User: How does this antibody Fv sit on its target, a PepSY domain-containing protein from Rhodobacterales?

Target: MRLVTLMLAIPALASPAVAHDRCTVPQDQRRPANELRAELKAKGWTVGKIELEEGCYEVRGEDQTGLSVEVLFDPASFQEIGRDD

Starting design: VH: QVQLVQSGAEVKKPGSSVKVSCKASGGSLYNLRTSWVRQAPGQGLEWMGGIIPEIGDENYAQKFQGRVTITADESSAYMELSSLRSEDTAVYYCATSGGNPKYPGLAYWGQGTLVTVSS VL: DIQMTQSPSTLSASVGDRVTITCRASQNVRNYVAWYQQKPGKAPNLLIYKASNLHTGVPSRFSGSGSGTEFTLTISSLQPDDLATYYCQQEQLPDTFGQGTKVEVK

Folding the sequences together gives this model.
Amino acid sequence: MRLVTLMLAIPALASPAVAHDRCTVPQDQRRPANELRAELKAKGWTVGKIELEEGCYEVRGEDQTGLSVEVLFDPASFQEIGRDD
Amino acid sequence: QVQLVQSGAEVKKPGSSVKVSCKASGGSLYNLRTSWVRQAPGQGLEWMGGIIPEIGDENYAQKFQGRVTITADESSAYMELSSLRSEDTAVYYCATSGGNPKYPGLAYWGQGTLVTVSS
Amino acid sequence: DIQMTQSPSTLSASVGDRVTITCRASQNVRNYVAWYQQKPGKAPNLLIYKASNLHTGVPSRFSGSGSGTEFTLTISSLQPDDLATYYCQQEQLPDTFGQGTKVEVK
Repeated sequence: MRLVTLMLAIPALASPAVAHDRCTVPQDQRRPANELRAELKAKGWTVGKIELEEGCYEVRGEDQTGLSVEVLFDPASFQEIGRDD
Repeated sequence: QVQLVQSGAEVKKPGSSVKVSCKASGGSLYNLRTSWVRQAPGQGLEWMGGIIPEIGDENYAQKFQGRVTITADESSAYMELSSLRSEDTAVYYCATSGGNPKYPGLAYWGQGTLVTVSS
Repeated sequence: DIQMTQSPSTLSASVGDRVTITCRASQNVRNYVAWYQQKPGKAPNLLIYKASNLHTGVPSRFSGSGSGTEFTLTISSLQPDDLATYYCQQEQLPDTFGQGTKVEVK
């Protein structure tokens, strides 16, 4: 009877940086940031830079009241994840 | 270190279009903001627009909205300017941020492409 | 678009002089300002990013300061290699450049 000892090497599965991301949408499932820009503009925002931050789209700009904001959005659903005011 | 090499000089008629290319080596453009900046003879620098391919974000100066199209992939960027006028005679530069788009500033510049628009 | 206004347009200075160039934004741009040096017939070179950070390989005699709407580029002791035109740029998209400051030798 042959017993094969299966050593489950857990690969160094996650770089720790990926493990703490607030958004985990795969790149091929992200919607273009220009669509987020257009949606926020339609809501009355003045949209400045958009960057990837923690796997989310970070938008710098002014909301519809003119308040200066930095807001994280999910890159697929465009739901607001959080703010860095 | 990214190096940017642009296509050669062009002579164009008014009303036509021009497409200038910018090829990267030593790195990828995919996660970088690539901008196009022009300079008319004896004039200052004028930002035209830019793109980050990774997130699909394009932005254009209001002056060029509707006439300029900027595209890019991991190895090349392109700028197309339509409805050319004599005032569009300039040197056109491509330029990129450093290795991380969170560190703004155009760290790498192409050699420039002279576009001359004359009747 | 945000306007960037540089002063002076032209500056005459001697080697060894302290040179100060200012740039004013038409609205708050926080610290998202870069400075560039351009010599005739050459592409611009990045000097300063985020208002005050020295780009790699730039001599330490260059410095930047400011936030909000007012920004300064300083050359502590002008060298012959520093004779050029200098541009500020705000980076809050759409980006805009100042009109430039030409530094000449007395």

Model: Every structure and every substitution's effect here is computed rather than measured. Numbering runs sequentially along each chain.

Heavy CDR-H2 makes backbone hydrogen bonds to target A33 and N34. Within that loop, I55 nestles against target A33, I50, L52 and Y57, and D57 forms a salt bridge with target R37. Light R30 pairs with target E70, light Y32 hydrogen-bonds to target R60, and light L93 rests on target K49. This design is the first incumbent, the running best against which each candidate is built and judged.

User: Heavy I to Y at position 52 and I to F at position 55: gain, loss, or wash?

Model: A predicted loss. Heavy I52 only grazes target I50, and Y52 finds no lasting contact. Heavy F55 keeps its backbone bond but trades packing against target A33 for E51, while heavy Y30 loses its hydrogen bond to target Q27. The rings may fit less well than isoleucine.

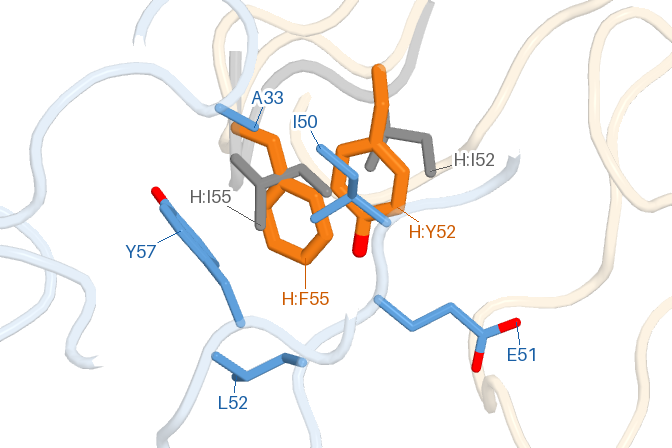
Heavy I to F at position 55 and I to Y at position 52, old side chains gray and new orange, with target A33, I50, E51, L52 and Y57 in blue. Each close-up shows one of several predicted models, with close polar atoms joined by dashes; the text goes by what most predictions agree on, which may be fewer bonds.

User: Briefly, what is the binding consequence of heavy E to V at position 54, heavy G to T at position 98 and light Y to W at position 32?

Model: A predicted decline. In the incumbent, heavy E54 skims the target, heavy G98 has no stable contact, and light Y32 engages target R60. The candidate cannot be placed reliably, so its contacts offer no explanation.

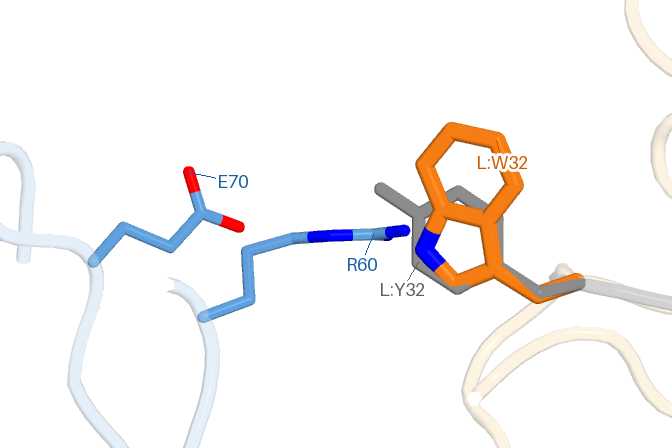
Light Y to W at position 32, laid onto the earlier pose, with target R60 and E70.

User: What would you expect heavy I to R at position 55 and D to A at position 57 to do to binding?

Model: Probably weaken it greatly, with no dependable pose predicted. Arginine would bring charge into a greasy patch, and alanine cannot pair with target R37. Either could be responsible.

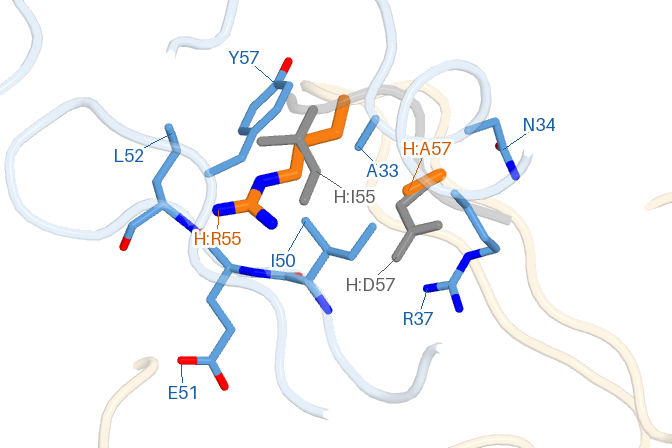
Heavy I to R at position 55 and D to A at position 57, laid onto the earlier pose, with target A33, R37, I50 and L52.

User: What do heavy D to Y at position 57 and P to W at position 101 do to affinity?

Model: They sharply lower predicted affinity, and the pose becomes uncertain. Heavy P101 in CDR-H3 has no regular partner, which casts suspicion on losing the bridge to target R37, though replacing proline could also reshape its loop.

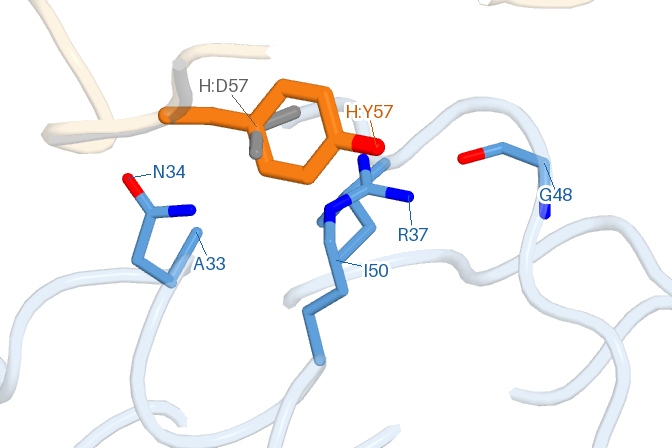
Heavy D to Y at position 57, laid onto the earlier pose, with target A33, N34 and R37.

User: Quick check on heavy D to S at position 57, light R to I at position 30 and light E to G at position 91: gain, loss, or wash?

Model: A large predicted loss, with no trustworthy pose. Light E91 only brushes the target, but the other substitutions remove the charged partners of target R37 and E70, plausibly loosening both chains at once.

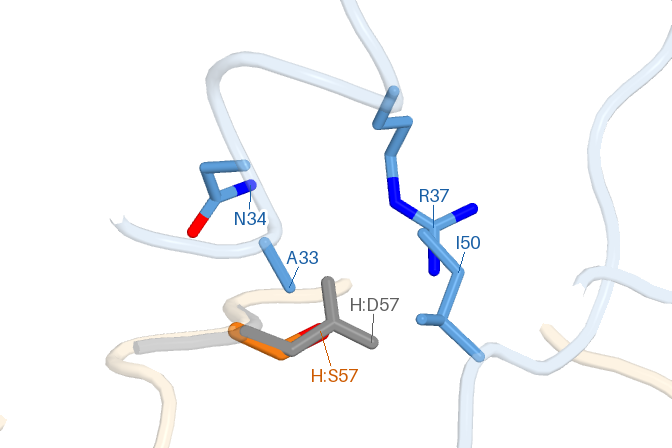
Heavy D to S at position 57, laid onto the earlier pose, with target A33, N34 and R37.

User: Sum up the effect of heavy I to F at position 55 with D to S at position 57.

Model: A steep predicted decline. No convincing pose emerges, whereas the earlier candidate with heavy F55 has one. That points toward the missing aspartate opposite target R37, without isolating it.

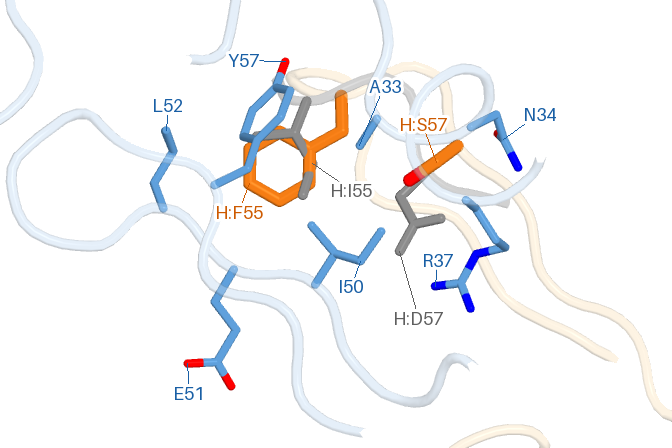
Heavy I to F at position 55 and D to S at position 57, laid onto the earlier pose, with target R37, I50, L52 and Y57.

User: What should heavy R to I at position 33 do to binding, if anything?

Model: Probably nothing, by the prediction, so the incumbent stays. Heavy R33 in CDR-H1 sits near target K49, another positive charge. Isoleucine removes that pairing but makes no steady contact, and light R30 gains a bridge to target D85 without evident benefit.

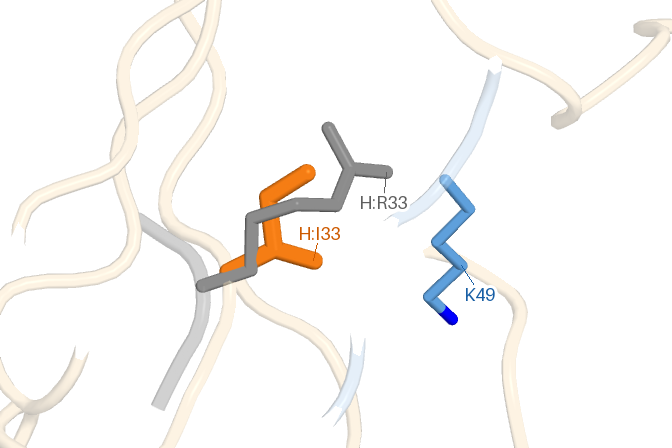
Heavy R to I at position 33, with target K49.

User: What does heavy I to Y at position 55 do to affinity?

Model: It lowers predicted affinity and leaves the pose unresolved. This substitution stands alone, suggesting that the patch around target I50 and L52 prefers compact, nonpolar isoleucine to a larger ring bearing a hydroxyl.

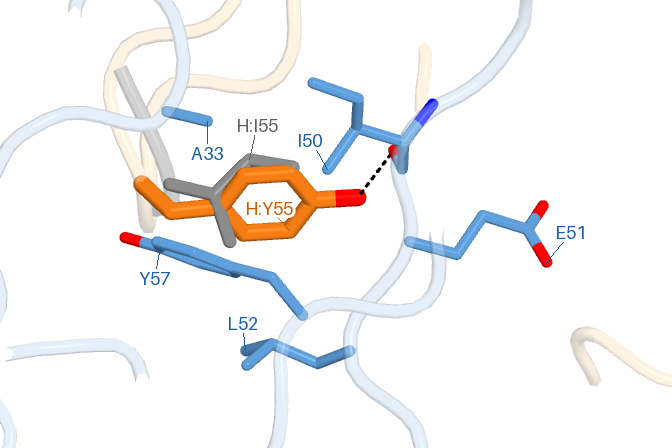
Heavy I to Y at position 55, with target A33, I50, L52 and Y57.

User: Light E to D at position 91: gain, loss, or wash?

Model: A predicted gain, making this the incumbent. Light E91 in CDR-L3 hardly engages target K49 and R60, whereas D91 forms a salt bridge and a backbone hydrogen bond with K49. The shorter side chain seems to position the same charge better, even though light Y32 loses its hydrogen bond to target R60.

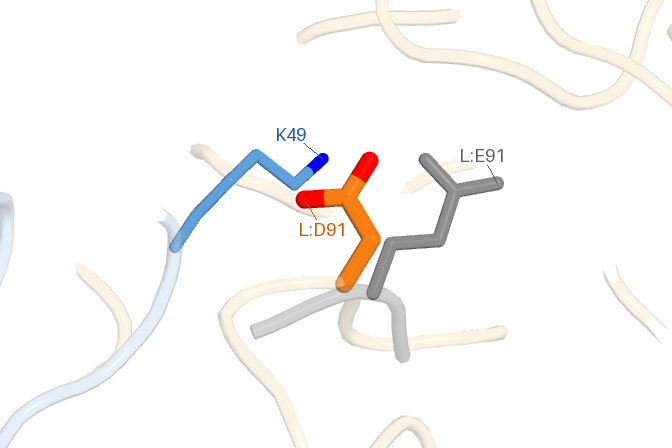
Light E to D at position 91, with target K49.

User: In brief, what follows from light R to K at position 30 and D to R at position 91?

Model: A large predicted decline, without a reliable pose. The incumbent's light R30 bonds to target S68 and E70, a network lysine may not reproduce. Light R91 would also face target K49 with a like charge, probably turning attraction into repulsion.

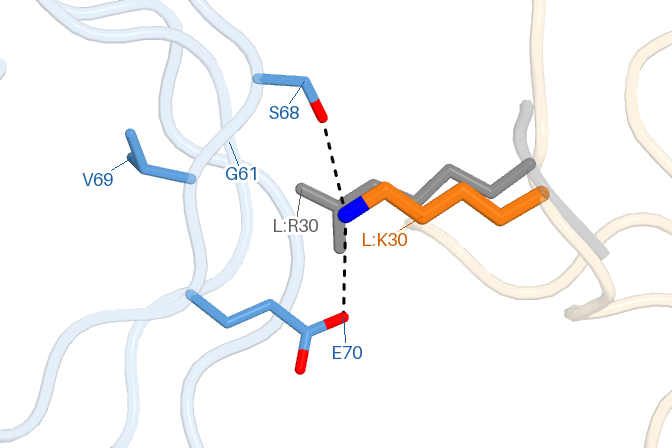
Light R to K at position 30, with target G61, S68, V69 and E70.

User: How would you expect light Y to W at position 32 and Q to H at position 92 to affect binding?

Model: They are expected to strengthen it greatly, and both enter the incumbent. In CDR-L1, W32 keeps tyrosine's contacts with target R60 and E70 and adds packing against E70. Where light Q92 scarcely reaches the target, H92 lies against target R60 and G61 and hydrogen-bonds to S68 and the G61 backbone. Contacts shift elsewhere too, with light D91 losing its backbone bond to target K49. The rings appear to cover these strands more fully, but their contributions are not separated.

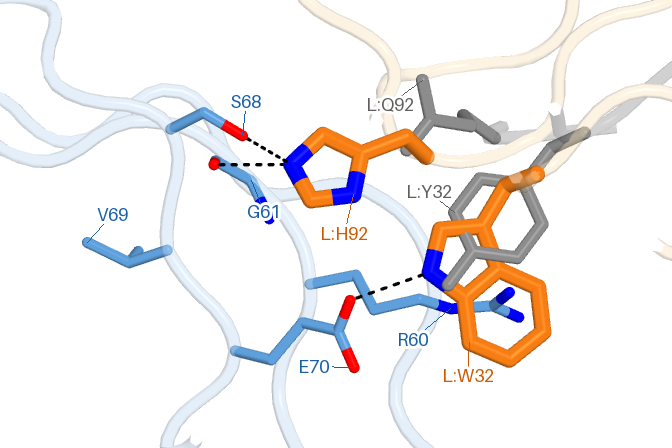
Light Q to H at position 92 and Y to W at position 32, with target R60, G61, S68 and E70.

User: What happens to affinity with heavy R to V at position 33, heavy G to W at position 56 and light D to H at position 91?

Model: Predicted affinity falls steeply, and the pose shifts. In the incumbent, heavy R33 bridges to target E51 and light D91 to target R60, but neither replacement holds a contact. Heavy W56 leans on target R30 and P32, apparently too little to compensate.

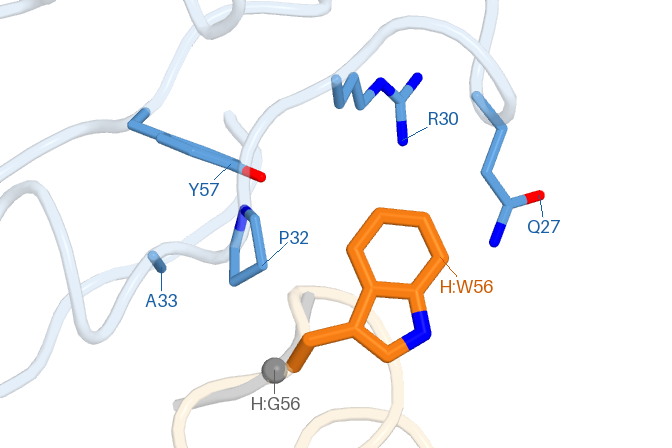
Heavy G to W at position 56, with target Q27, R30, P32 and A33.

User: Heavy I to S at position 52, G to R at position 56 and Y to I at position 103: gain, loss, or wash?

Model: A predicted gain, and all three carry forward. Heavy R56 keeps glycine's backbone bond to target N34, lies along target P32 and hydrogen-bonds to the backbone of target R30. Heavy S52 and I103 make no lasting contact, so arginine is the likeliest contributor, though it is not tested alone.

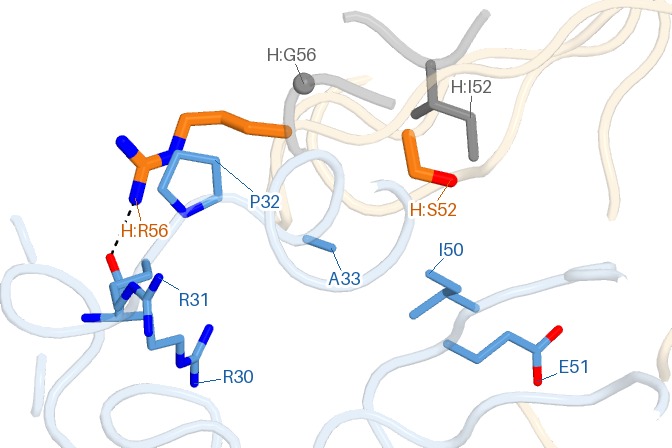
Heavy G to R at position 56 and I to S at position 52, with target R30, P32, A33 and I50.

User: Give a short verdict on heavy Y to A at position 30, light R to Y at position 30 and light D to I at position 91.

Model: A large predicted decline. Heavy A30 loses the hydrogen bond to target Q27. Light Y30 merely rests on target S68, where arginine bonds to S68, E70 and D84. Light I91 gives up bridges to target K49 and R60. Nonpolar contact seems a poor replacement for these polar links.

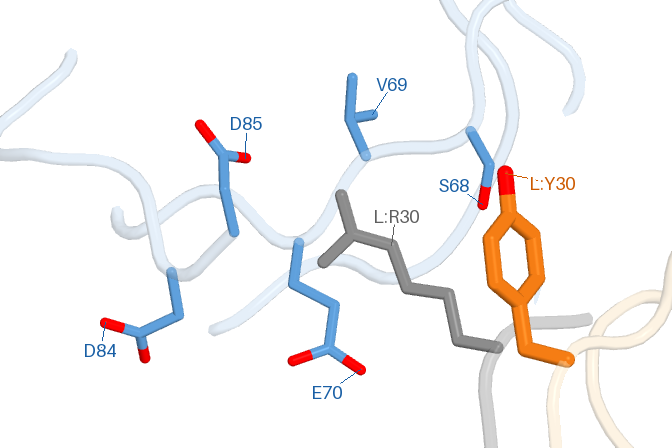
Light R to Y at position 30, with target S68, V69, E70 and D84.

User: What would you expect light W to Q at position 32 to do to binding, if anything?

Model: Probably nothing: predicted binding is about level, and the incumbent keeps W32. Glutamine loses packing against target E70 but still lies against target R60 and hydrogen-bonds to both. A large ring therefore seems dispensable here.

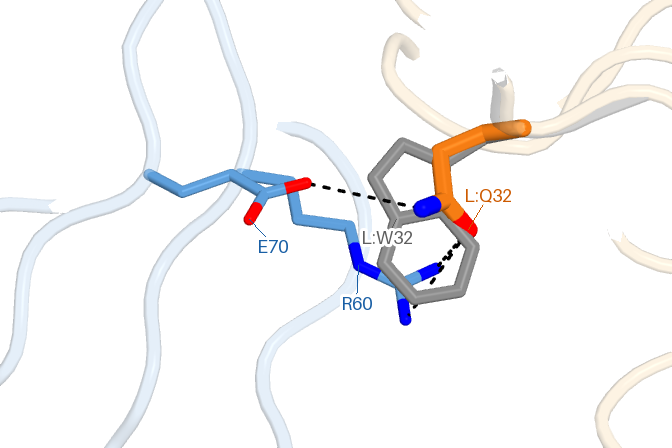
Light W to Q at position 32, with target R60 and E70.

User: What do heavy R to V at position 56 and light H to T at position 92 do to affinity?

Model: They lower modelled affinity greatly. Heavy V56 still meets target P32 and N34 but loses the bond to target R30. Light T92 makes a backbone bond with target K49 in place of histidine's contacts with target R60, G61 and S68. Both replacements may be too short.

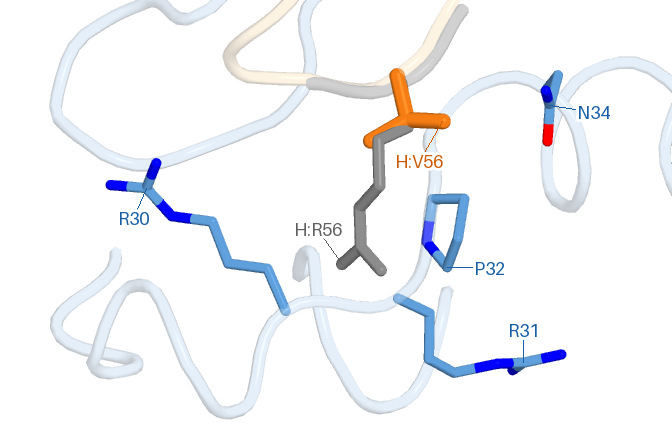
Heavy R to V at position 56, with target R30, R31, P32 and N34.

User: Quick check on heavy D to L at position 57 and light L to I at position 93: gain, loss, or wash?

Model: A predicted loss. Heavy L57 touches target A33, N34, R37 and I50 but cannot form the salt bridge. Light I93 keeps leucine's contacts with target T46, G61 and E62 and adds G48. The missing charge is the likelier cause, despite the broader packing.

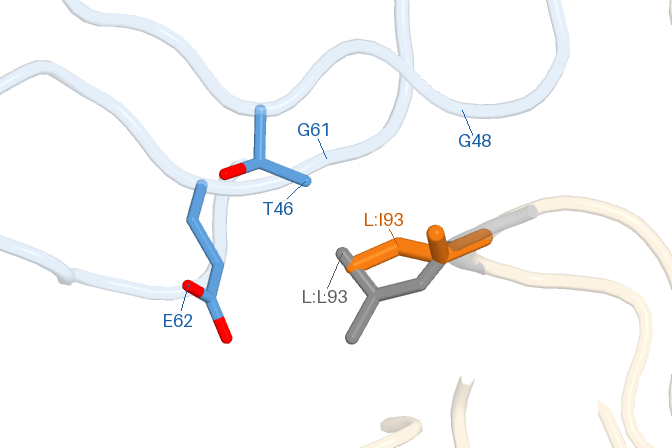
Light L to I at position 93, with target T46, G48, G61 and E62.

User: Which design comes out best overall?

Model: The incumbent carrying heavy S52, R56 and I103 with light W32, D91 and H92. It is predicted to bind far better than the start, with a confidently modelled interface.

Final design: VH: QVQLVQSGAEVKKPGSSVKVSCKASGGSLYNLRTSWVRQAPGQGLEWMGGISPEIRDENYAQKFQGRVTITADESSAYMELSSLRSEDTAVYYCATSGGNPKIPGLAYWGQGTLVTVSS VL: DIQMTQSPSTLSASVGDRVTITCRASQNVRNWVAWYQQKPGKAPNLLIYKASNLHTGVPSRFSGSGSGTEFTLTISSLQPDDLATYYCQQDHLPDTFGQGTKVEVK

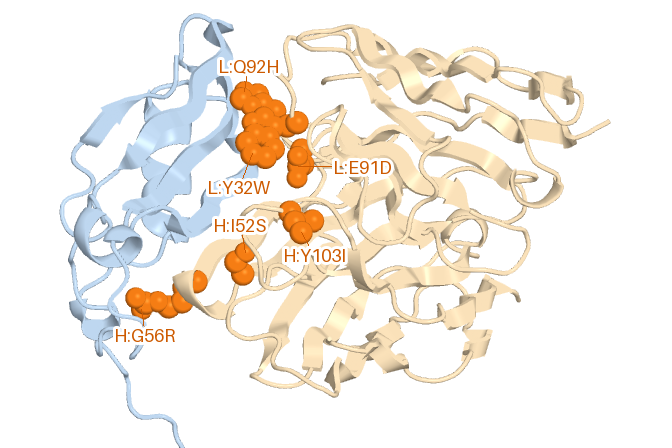
The whole final complex, target pale blue and binder pale orange, with side chains that differ from the start as orange spheres.

User: What does this target want from a binder?

Model: The predictions favor a heavy CDR-H2 whose backbone bonds to target A33 and N34, with compact, hydrophobic I55 against target I50 and L52. Beside it, they favor a long hydrogen-bond donor at heavy 56 reaching the target R30 backbone, and an acid at heavy 57 facing target R37.

On the light chain, they favor R30 opposite target E70, short, acidic D91 by target K49 and R60, and H92 bonding to target G61 and S68. Light 32 accepts tryptophan or glutamine. Support for heavy 56 and 57 and light 30 and 92 comes only from combined substitutions, so it is less certain.

The predictions argue against rings or charge at heavy 55, and against giving up the charges at heavy 57, light 30 or light 91, even for more packing.